The target is the 16S rRNA (guanine(966)-N(2))-methyltransferase RsmD from Bacillota.

Target sequence: MPHVITGKNRGMKLLSPGKGDRTRPTEDKIKEAVFNVLQPLKADADVLDLFAGTGQIGIEFLSRGAGYVVFGEKSRSMAKILRENIRKTGQEEQSVVFVRDYREVIAGWTGAFDYVYLDPPFGYDMEKEAMAMLRRLHRVKPNGLVILESAAPAKGEEESASTYCGFELIFDRTYGRKRIRVFKEES

Starting minibinder sequence: SRKEMREDIAGAKQAVKDARKFIKLFKEVKKLGSSEDNLEAMEMLLFLIEAQIAELKRVILRYKHHSEVKEDIKEITAALKEIIAEYKKFLQ

Folding the sequences together gives this model.
Amino acid sequence: MPHVITGKNRGMKLLSPGKGDRTRPTEDKIKEAVFNVLQPLKADADVLDLFAGTGQIGIEFLSRGAGYVVFGEKSRSMAKILRENIRKTGQEEQSVVFVRDYREVIAGWTGAFDYVYLDPPFGYDMEKEAMAMLRRLHRVKPNGLVILESAAPAKGEEESASTYCGFELIFDRTYGRKRIRVFKEES
Amino acid sequence: SRKEMREDIAGAKQAVKDARKFIKLFKEVKKLGSSEDNLEAMEMLLFLIEAQIAELKRVILRYKHHSEVKEDIKEITAALKEIIAEYKKFLQ
Repeated sequence: MPHVITGKNRGMKLLSPGKGDRTRPTEDKIKEAVFNVLQPLKADADVLDLFAGTGQIGIEFLSRGAGYVVFGEKSRSMAKILRENIRKTGQEEQSVVFVRDYREVIAGWTGAFDYVYLDPPFGYDMEKEAMAMLRRLHRVKPNGLVILESAAPAKGEEESASTYCGFELIFDRTYGRKRIRVFKEES
Repeated sequence: SRKEMREDIAGAKQAVKDARKFIKLFKEVKKLGSSEDNLEAMEMLLFLIEAQIAELKRVILRYKHHSEVKEDIKEITAALKEIIAEYKKFLQ
């Protein structure tokens, strides 16, 4: 069962959608790697968890001192689990859940974020559209970070360009079947 | 000053209250039916109002601890009022 790794909610168990969710050591490793790269976290950071699922990433941000997290999740059934996990943290006031398509969340929220986390479903090419919209609509603060979780690249794929959708690539590492890239908004 | 902060927060909280009353009315109007295009526009406006309410609540929370967001609370309060004004056109 997934749990909060660090911060004020350390050790809190998070609800998940099923009994067959037994491959979670990889998820914990990914979550640890992400937050290791991001530290030190900006105090009272504004965070967007755009493909939130059960909220593991956004809730970890809250536990580690983020000021506010906007959660996007299109699935009504998953959003129900997400809201219950947020309620368990006692930090509902520092969050909002929008049960809408990622494009609508980006377009409808007019503020900018210190951190944007992207874990879209594989095979739908949503990450390019999301990043282009974030850039075009100025949703990432100066020096803000976009974290992209994706499938590990196929053997022989080219390296990412040093700039992608107007963001600078500052970290790119594969952890088993997952790839984590971190992009920075220009100053 | 703390007096200005209390007044700004009170104004923002009143705007949230007014917006929620208006959302309730809007949902009643939506139940009366409309064209598919009007229903999509109404749903988008509902979402925009909800997003602005969330933004304003975030800034209220931040303002209590960080005075540097003083202009943000005023700007977001005004934006919420403008969205509600646009929304009222659907009630005509």

Nothing here is measured experimentally; all structures and effects on binding are computational predictions.

Round 1 makes the binder swaps Ala51Phe/Arg62Glu, and computed binding goes down. Phe51 reaches beyond target Phe98 to Val105, Gly108 and Trp109, but binder Phe47 loses contact with Phe98 and Gly108, which suggests crowding. Glu62 replaces a salt bridge to target Asp46 with a like-charge pairing. Either swap could be responsible, and the starting sequence remains the working design.

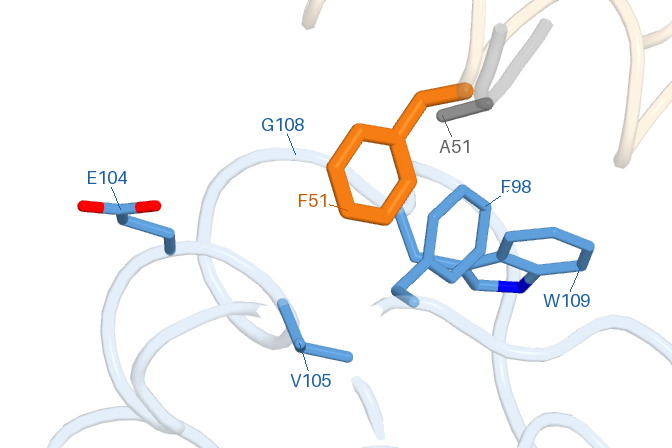
Ala51Phe beside target Phe98, Val105, Gly108 and Trp109, with the old side chain gray, the new one orange and target residues blue. The close-ups each come from a single predicted structure, whose polar contacts are dashed; the text counts only contacts that most of the models share.

In round 2, Leu48Asn/Ala51Arg also lowers computed binding. Arg51 keeps the contact with target Phe98, adds Gly108 and Trp109, and hydrogen-bonds to the Gly108 backbone, while Asn48 gives up only a marginal contact. These contacts do not readily explain the decline.

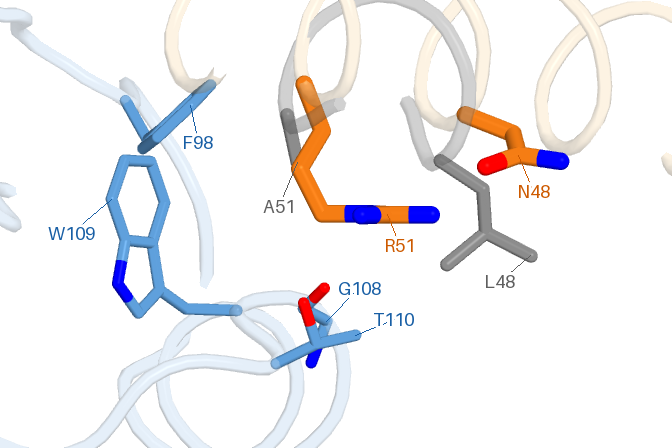
Leu48Asn/Ala51Arg with target Phe98, Gly108, Trp109 and Thr110.

With Phe47Glu/His66Tyr in round 3, computed binding goes down sharply. Phe47 normally lies against target Phe98, Arg100, Glu104 and Gly108, and His66 hydrogen-bonds to target Asp44. The variant cannot be placed reliably, although a carboxylate plausibly suits the surroundings of Phe98 and Glu104 poorly.

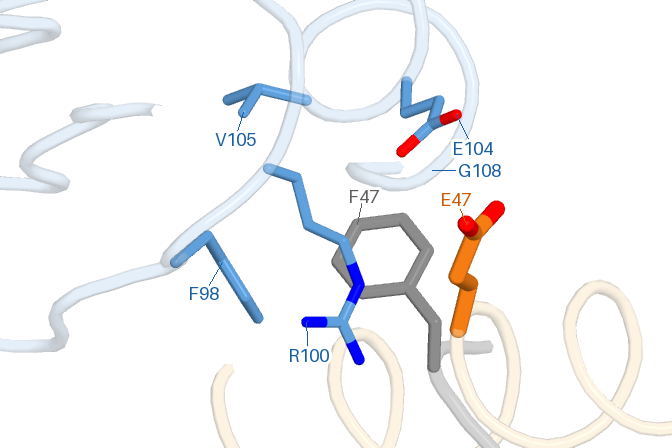
Phe47Glu with target Phe98, Arg100, Glu104 and Gly108.

Round 4, Phe47Leu/Arg62Lys, leaves computed binding about level. Leu47 still covers target Phe98, Arg100 and Glu104, though not Gly108. Lys62 retains the hydrogen bond to the target's Asp44 backbone and forms salt bridges with Asp44 and Asp46. Conserving hydrophobicity at 47 and positive charge at 62 appears sufficient here, but neither swap is kept.

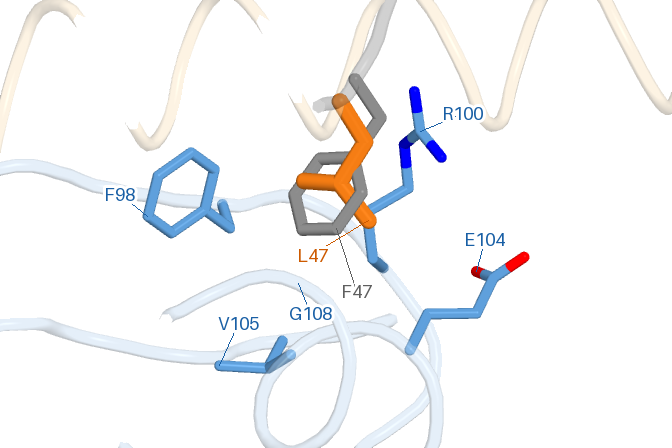
Phe47Leu with target Phe98, Arg100 and Glu104.

Phe47Arg/Ala51Gly/Leu61Ile, in round 5, sends computed binding far down. The swaps alter both binder side chains resting on target Phe98, along with the leucine that meets target Gln94. Loss of nonpolar cover over Phe98 is a possible cause, but the modelled complex is too uncertain to show new contacts.

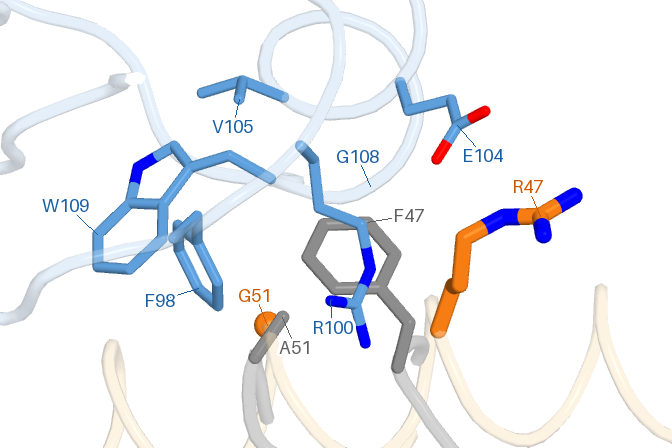
Phe47Arg/Ala51Gly near target Phe98, Arg100 and Trp109.

Round 6 introduces Phe47Ile/Leu61Phe/Arg62Tyr, and computed binding falls. Ile47 no longer reaches target Phe98 or Gly108, while Phe61 touches target Glu93 as well as Gln94. Tyr62 spreads over target Asp44, Asp46, Gly67 and Tyr68, with a hydrogen bond in place of the Asp46 salt bridge. The added surface seemingly fails to offset the lost charge pair and Phe98 contact.

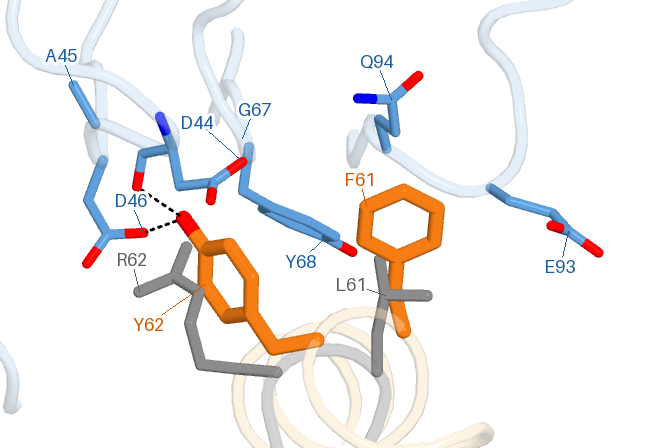
Leu61Phe/Arg62Tyr with target Asp44, Asp46, Tyr68, Glu93 and Gln94.

In round 7, the single swap Gln52Arg makes computed binding go up. Gln52 only grazes target Thr110, whereas Arg52 hydrogen-bonds to the backbone of target Gly108, probably because its longer side chain brings a donor within reach of the carbonyl. Arg52 enters the working design.

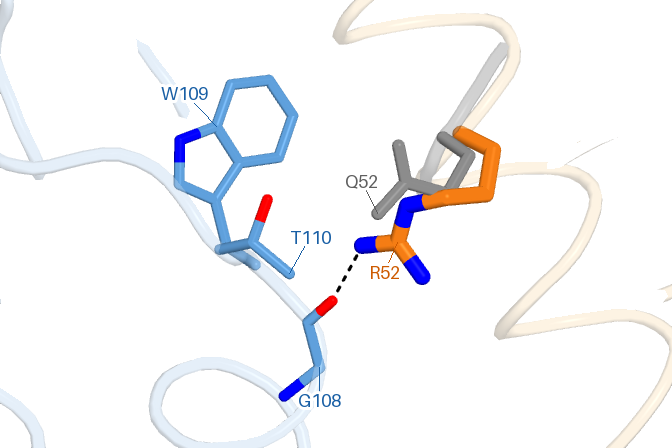
Gln52Arg with target Gly108, Trp109 and Thr110.

Round 8 adds Ala19Gly/Glu43Asp, and computed binding rises again. Asp43 forms a salt bridge with target Arg100, which the longer glutamate hardly contacts. Position 19, in the binder's first helix, makes no lasting target contact before or after. The salt bridge is the visible change, but its contribution is not isolated, and both swaps are carried forward.

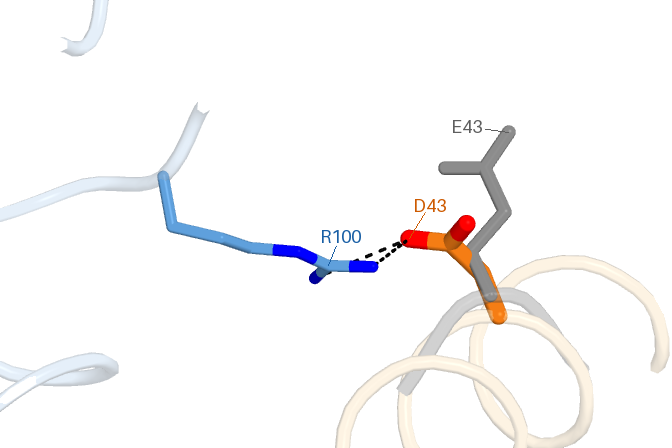
Glu43Asp beside target Arg100.

After Phe47Leu/Glu55Met/Leu61Thr in round 9, computed binding drops steeply. Met55 stays against target Trp109 but cannot reproduce the glutamate's hydrogen bonds to Thr110. Thr61 loses target Gln94, Leu47 loses Gly108, and the bridge from binder Asp43 to Arg100 disappears. Because Leu47 is tolerated in round 4, the other swaps or the combination are the likelier cause.

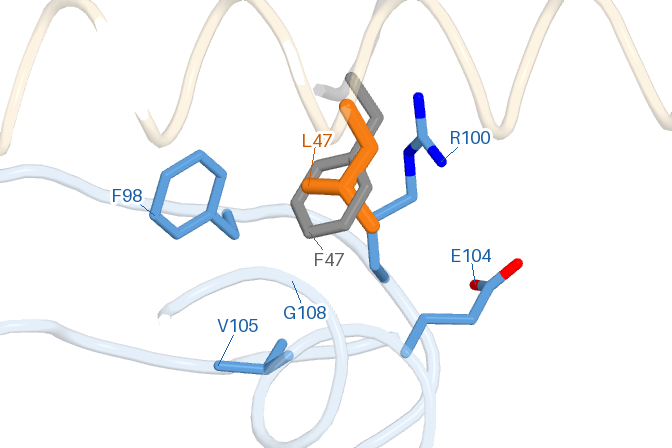
Phe47Leu among target Phe98, Arg100, Glu104 and Gly108.

Round 10 tests Arg52His/Arg58His/Leu61Val, with computed binding essentially unchanged. His52 trades the hydrogen bond to target Gly108 for contact with Thr110. His58 remains against target Tyr68 and replaces the Asp46 salt bridge with a hydrogen bond. Val61 loses target Gln94, suggesting that this contact is dispensable. The working design stays as it is.

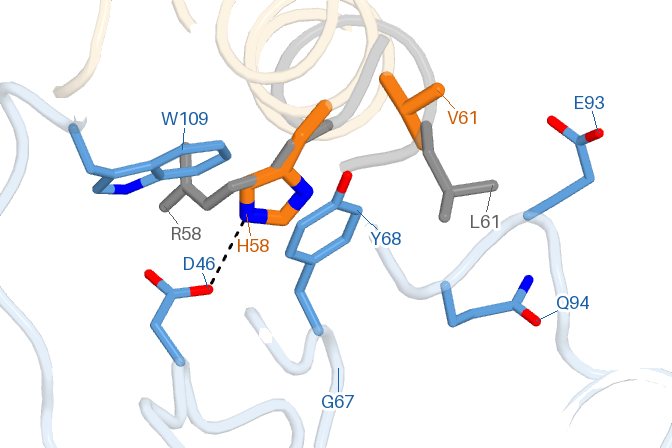
Arg58His/Leu61Val with target Asp46, Tyr68 and Gln94.

In round 11, Asp43Glu/Phe47Asp/Leu48Ile brings a large fall in computed binding. The salt bridge to target Arg100 passes from binder position 43 to Asp47, which loses Phe98 and Gly108 and sits near the like charge of Glu104. Binder Met44 also parts from Glu104. An ion pair seems a poor substitute for the ring's nonpolar contacts.

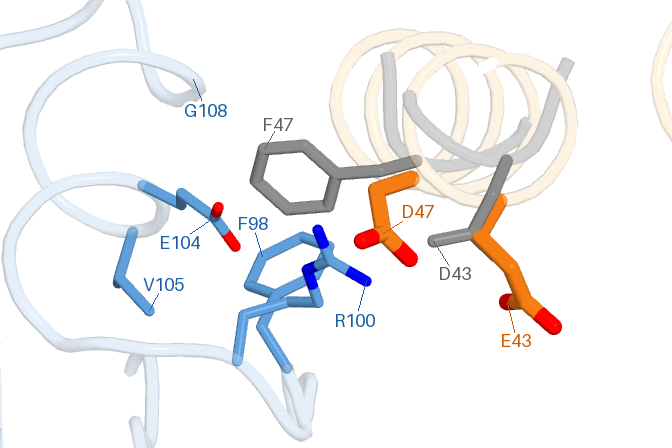
Asp43Glu/Phe47Asp with target Phe98, Arg100 and Glu104.

Phe47Asn/Arg62Asn follows in round 12, and computed binding goes far down. Asn47 hydrogen-bonds to target Arg100 but leaves the rest of the phenylalanine's site, and Arg100 now pairs with binder Glu50 instead of Asp43. Short, neutral Asn62 engages neither Asp44 nor Asp46 of the target. Disrupting both patches at once may account for the size of the loss.

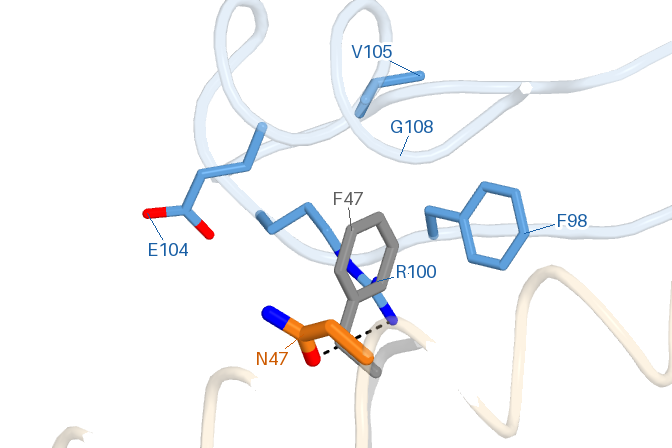
Phe47Asn with target Phe98, Arg100 and Glu104.

Round 13 combines Asp43Glu/Glu50Tyr/Lys89Glu, and computed binding goes up. Where Glu50 merely brushes target Phe98, Tyr50 lies against both Val96 and Phe98, a nonpolar strand surface that should suit a ring. Glu43 gives up the bridge to target Arg100, and Glu89, in the third helix, has no stable target contact. Elsewhere, binder Glu4 gains salt bridges to target Lys42 and Lys141 while approaching the like-charged Asp114. Tyr50 is a plausible but unproven source of the gain, and all three swaps join the working design.

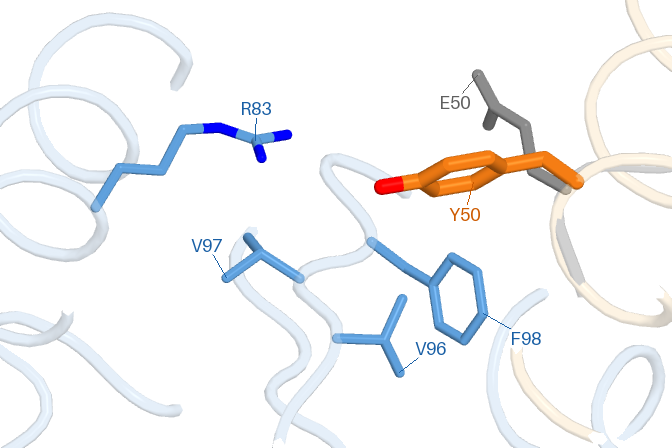
Glu50Tyr with target Arg83, Val96, Val97 and Phe98.

Ala51Arg alone, in round 14, drives computed binding down sharply. Arg51 gains a hydrogen bond to the target's Gly108 backbone, but binder Phe47 loses Glu104 and Gly108. Together with rounds 1 and 2, this suggests that a large side chain at 51 costs more in fit than its new contacts return.

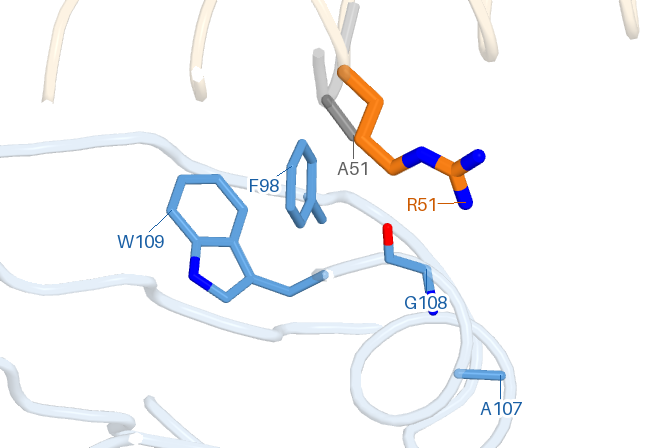
Ala51Arg with target Phe98, Ala107, Gly108 and Trp109.

Round 15 makes Phe47Trp/Tyr50Phe/Arg58Leu, and computed binding declines. Phe50 preserves the tyrosine's contacts, whereas the bulkier Trp47 retains only target Phe98 and Arg100, and binder Ala51 comes away from Phe98. Leu58 touches target Tyr68 and Trp109 but offers Asp46 no polar partner. The contacts thus point toward positions 47 and 58 without separating them.

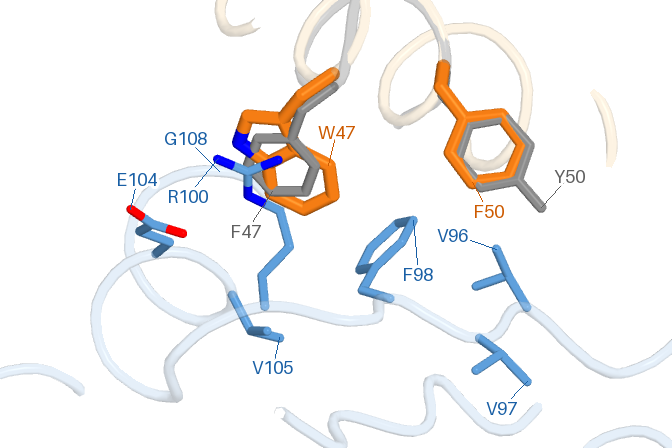
Phe47Trp/Tyr50Phe with target Val96, Phe98, Arg100 and Glu104.

With Glu4Asp/Ala51Asp/Glu55Asp in round 16, computed binding goes down by a wide margin. No dependable bound arrangement emerges, so any explanation is tentative. Asp51 would put a charge against target Phe98, and the shorter acids at 4 and 55 might not reach their target partners, Lys42 and Lys141 for the former and Thr110 for the latter.

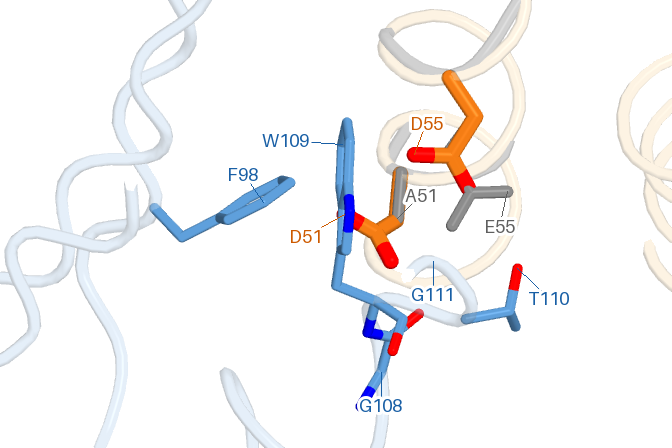
Ala51Asp/Glu55Asp laid onto the working design's pose, near target Phe98, Trp109 and Thr110.

The best design overall is that of round 13. It differs from the start by Ala19Gly/Glu50Tyr/Gln52Arg/Lys89Glu, with position 43 back to glutamate. Its computed binding is far above that of the start, and its interface is predicted with confidence.

Final sequence: SRKEMREDIAGAKQAVKDGRKFIKLFKEVKKLGSSEDNLEAMEMLLFLIYARIAELKRVILRYKHHSEVKEDIKEITAALKEIIAEYKEFLQ

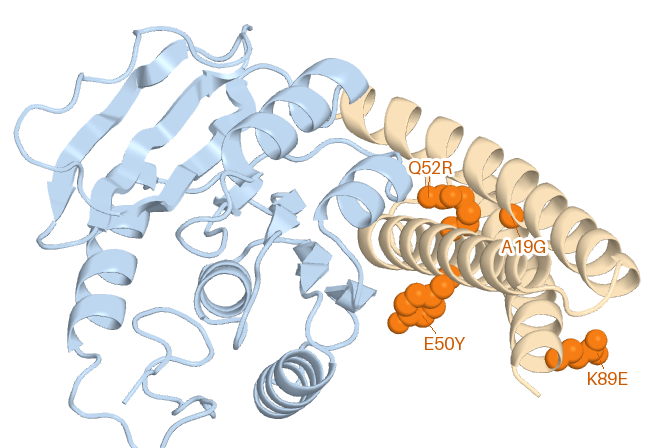
The whole final complex, with the target pale blue, the binder pale orange and side chains that differ from the start as orange spheres.

The predictions favor a binder whose second helix covers target Val96, Phe98 and Trp109. That calls for a hydrophobic residue at 47 (phenylalanine, with leucine tolerated in one combination), an aromatic ring at 50 and a small alanine at 51, alongside the unvaried Ala54. At the edge of this patch, they favor Arg52 and Glu55 as hydrogen-bond partners for target Gly108 and Thr110. The target's acidic Asp44 and Asp46 are best met by arginine or lysine at 62 and a polar donor, arginine or possibly histidine, at 58. Binder Glu4 adds salt bridges, while Leu61 appears less important.

The changes to avoid are bulk at 51, polar or charged residues at 47, loss of positive charge at 62 and replacement of Glu55. Only the first is supported by a single swap; the others are inferred from combinations that lower computed binding.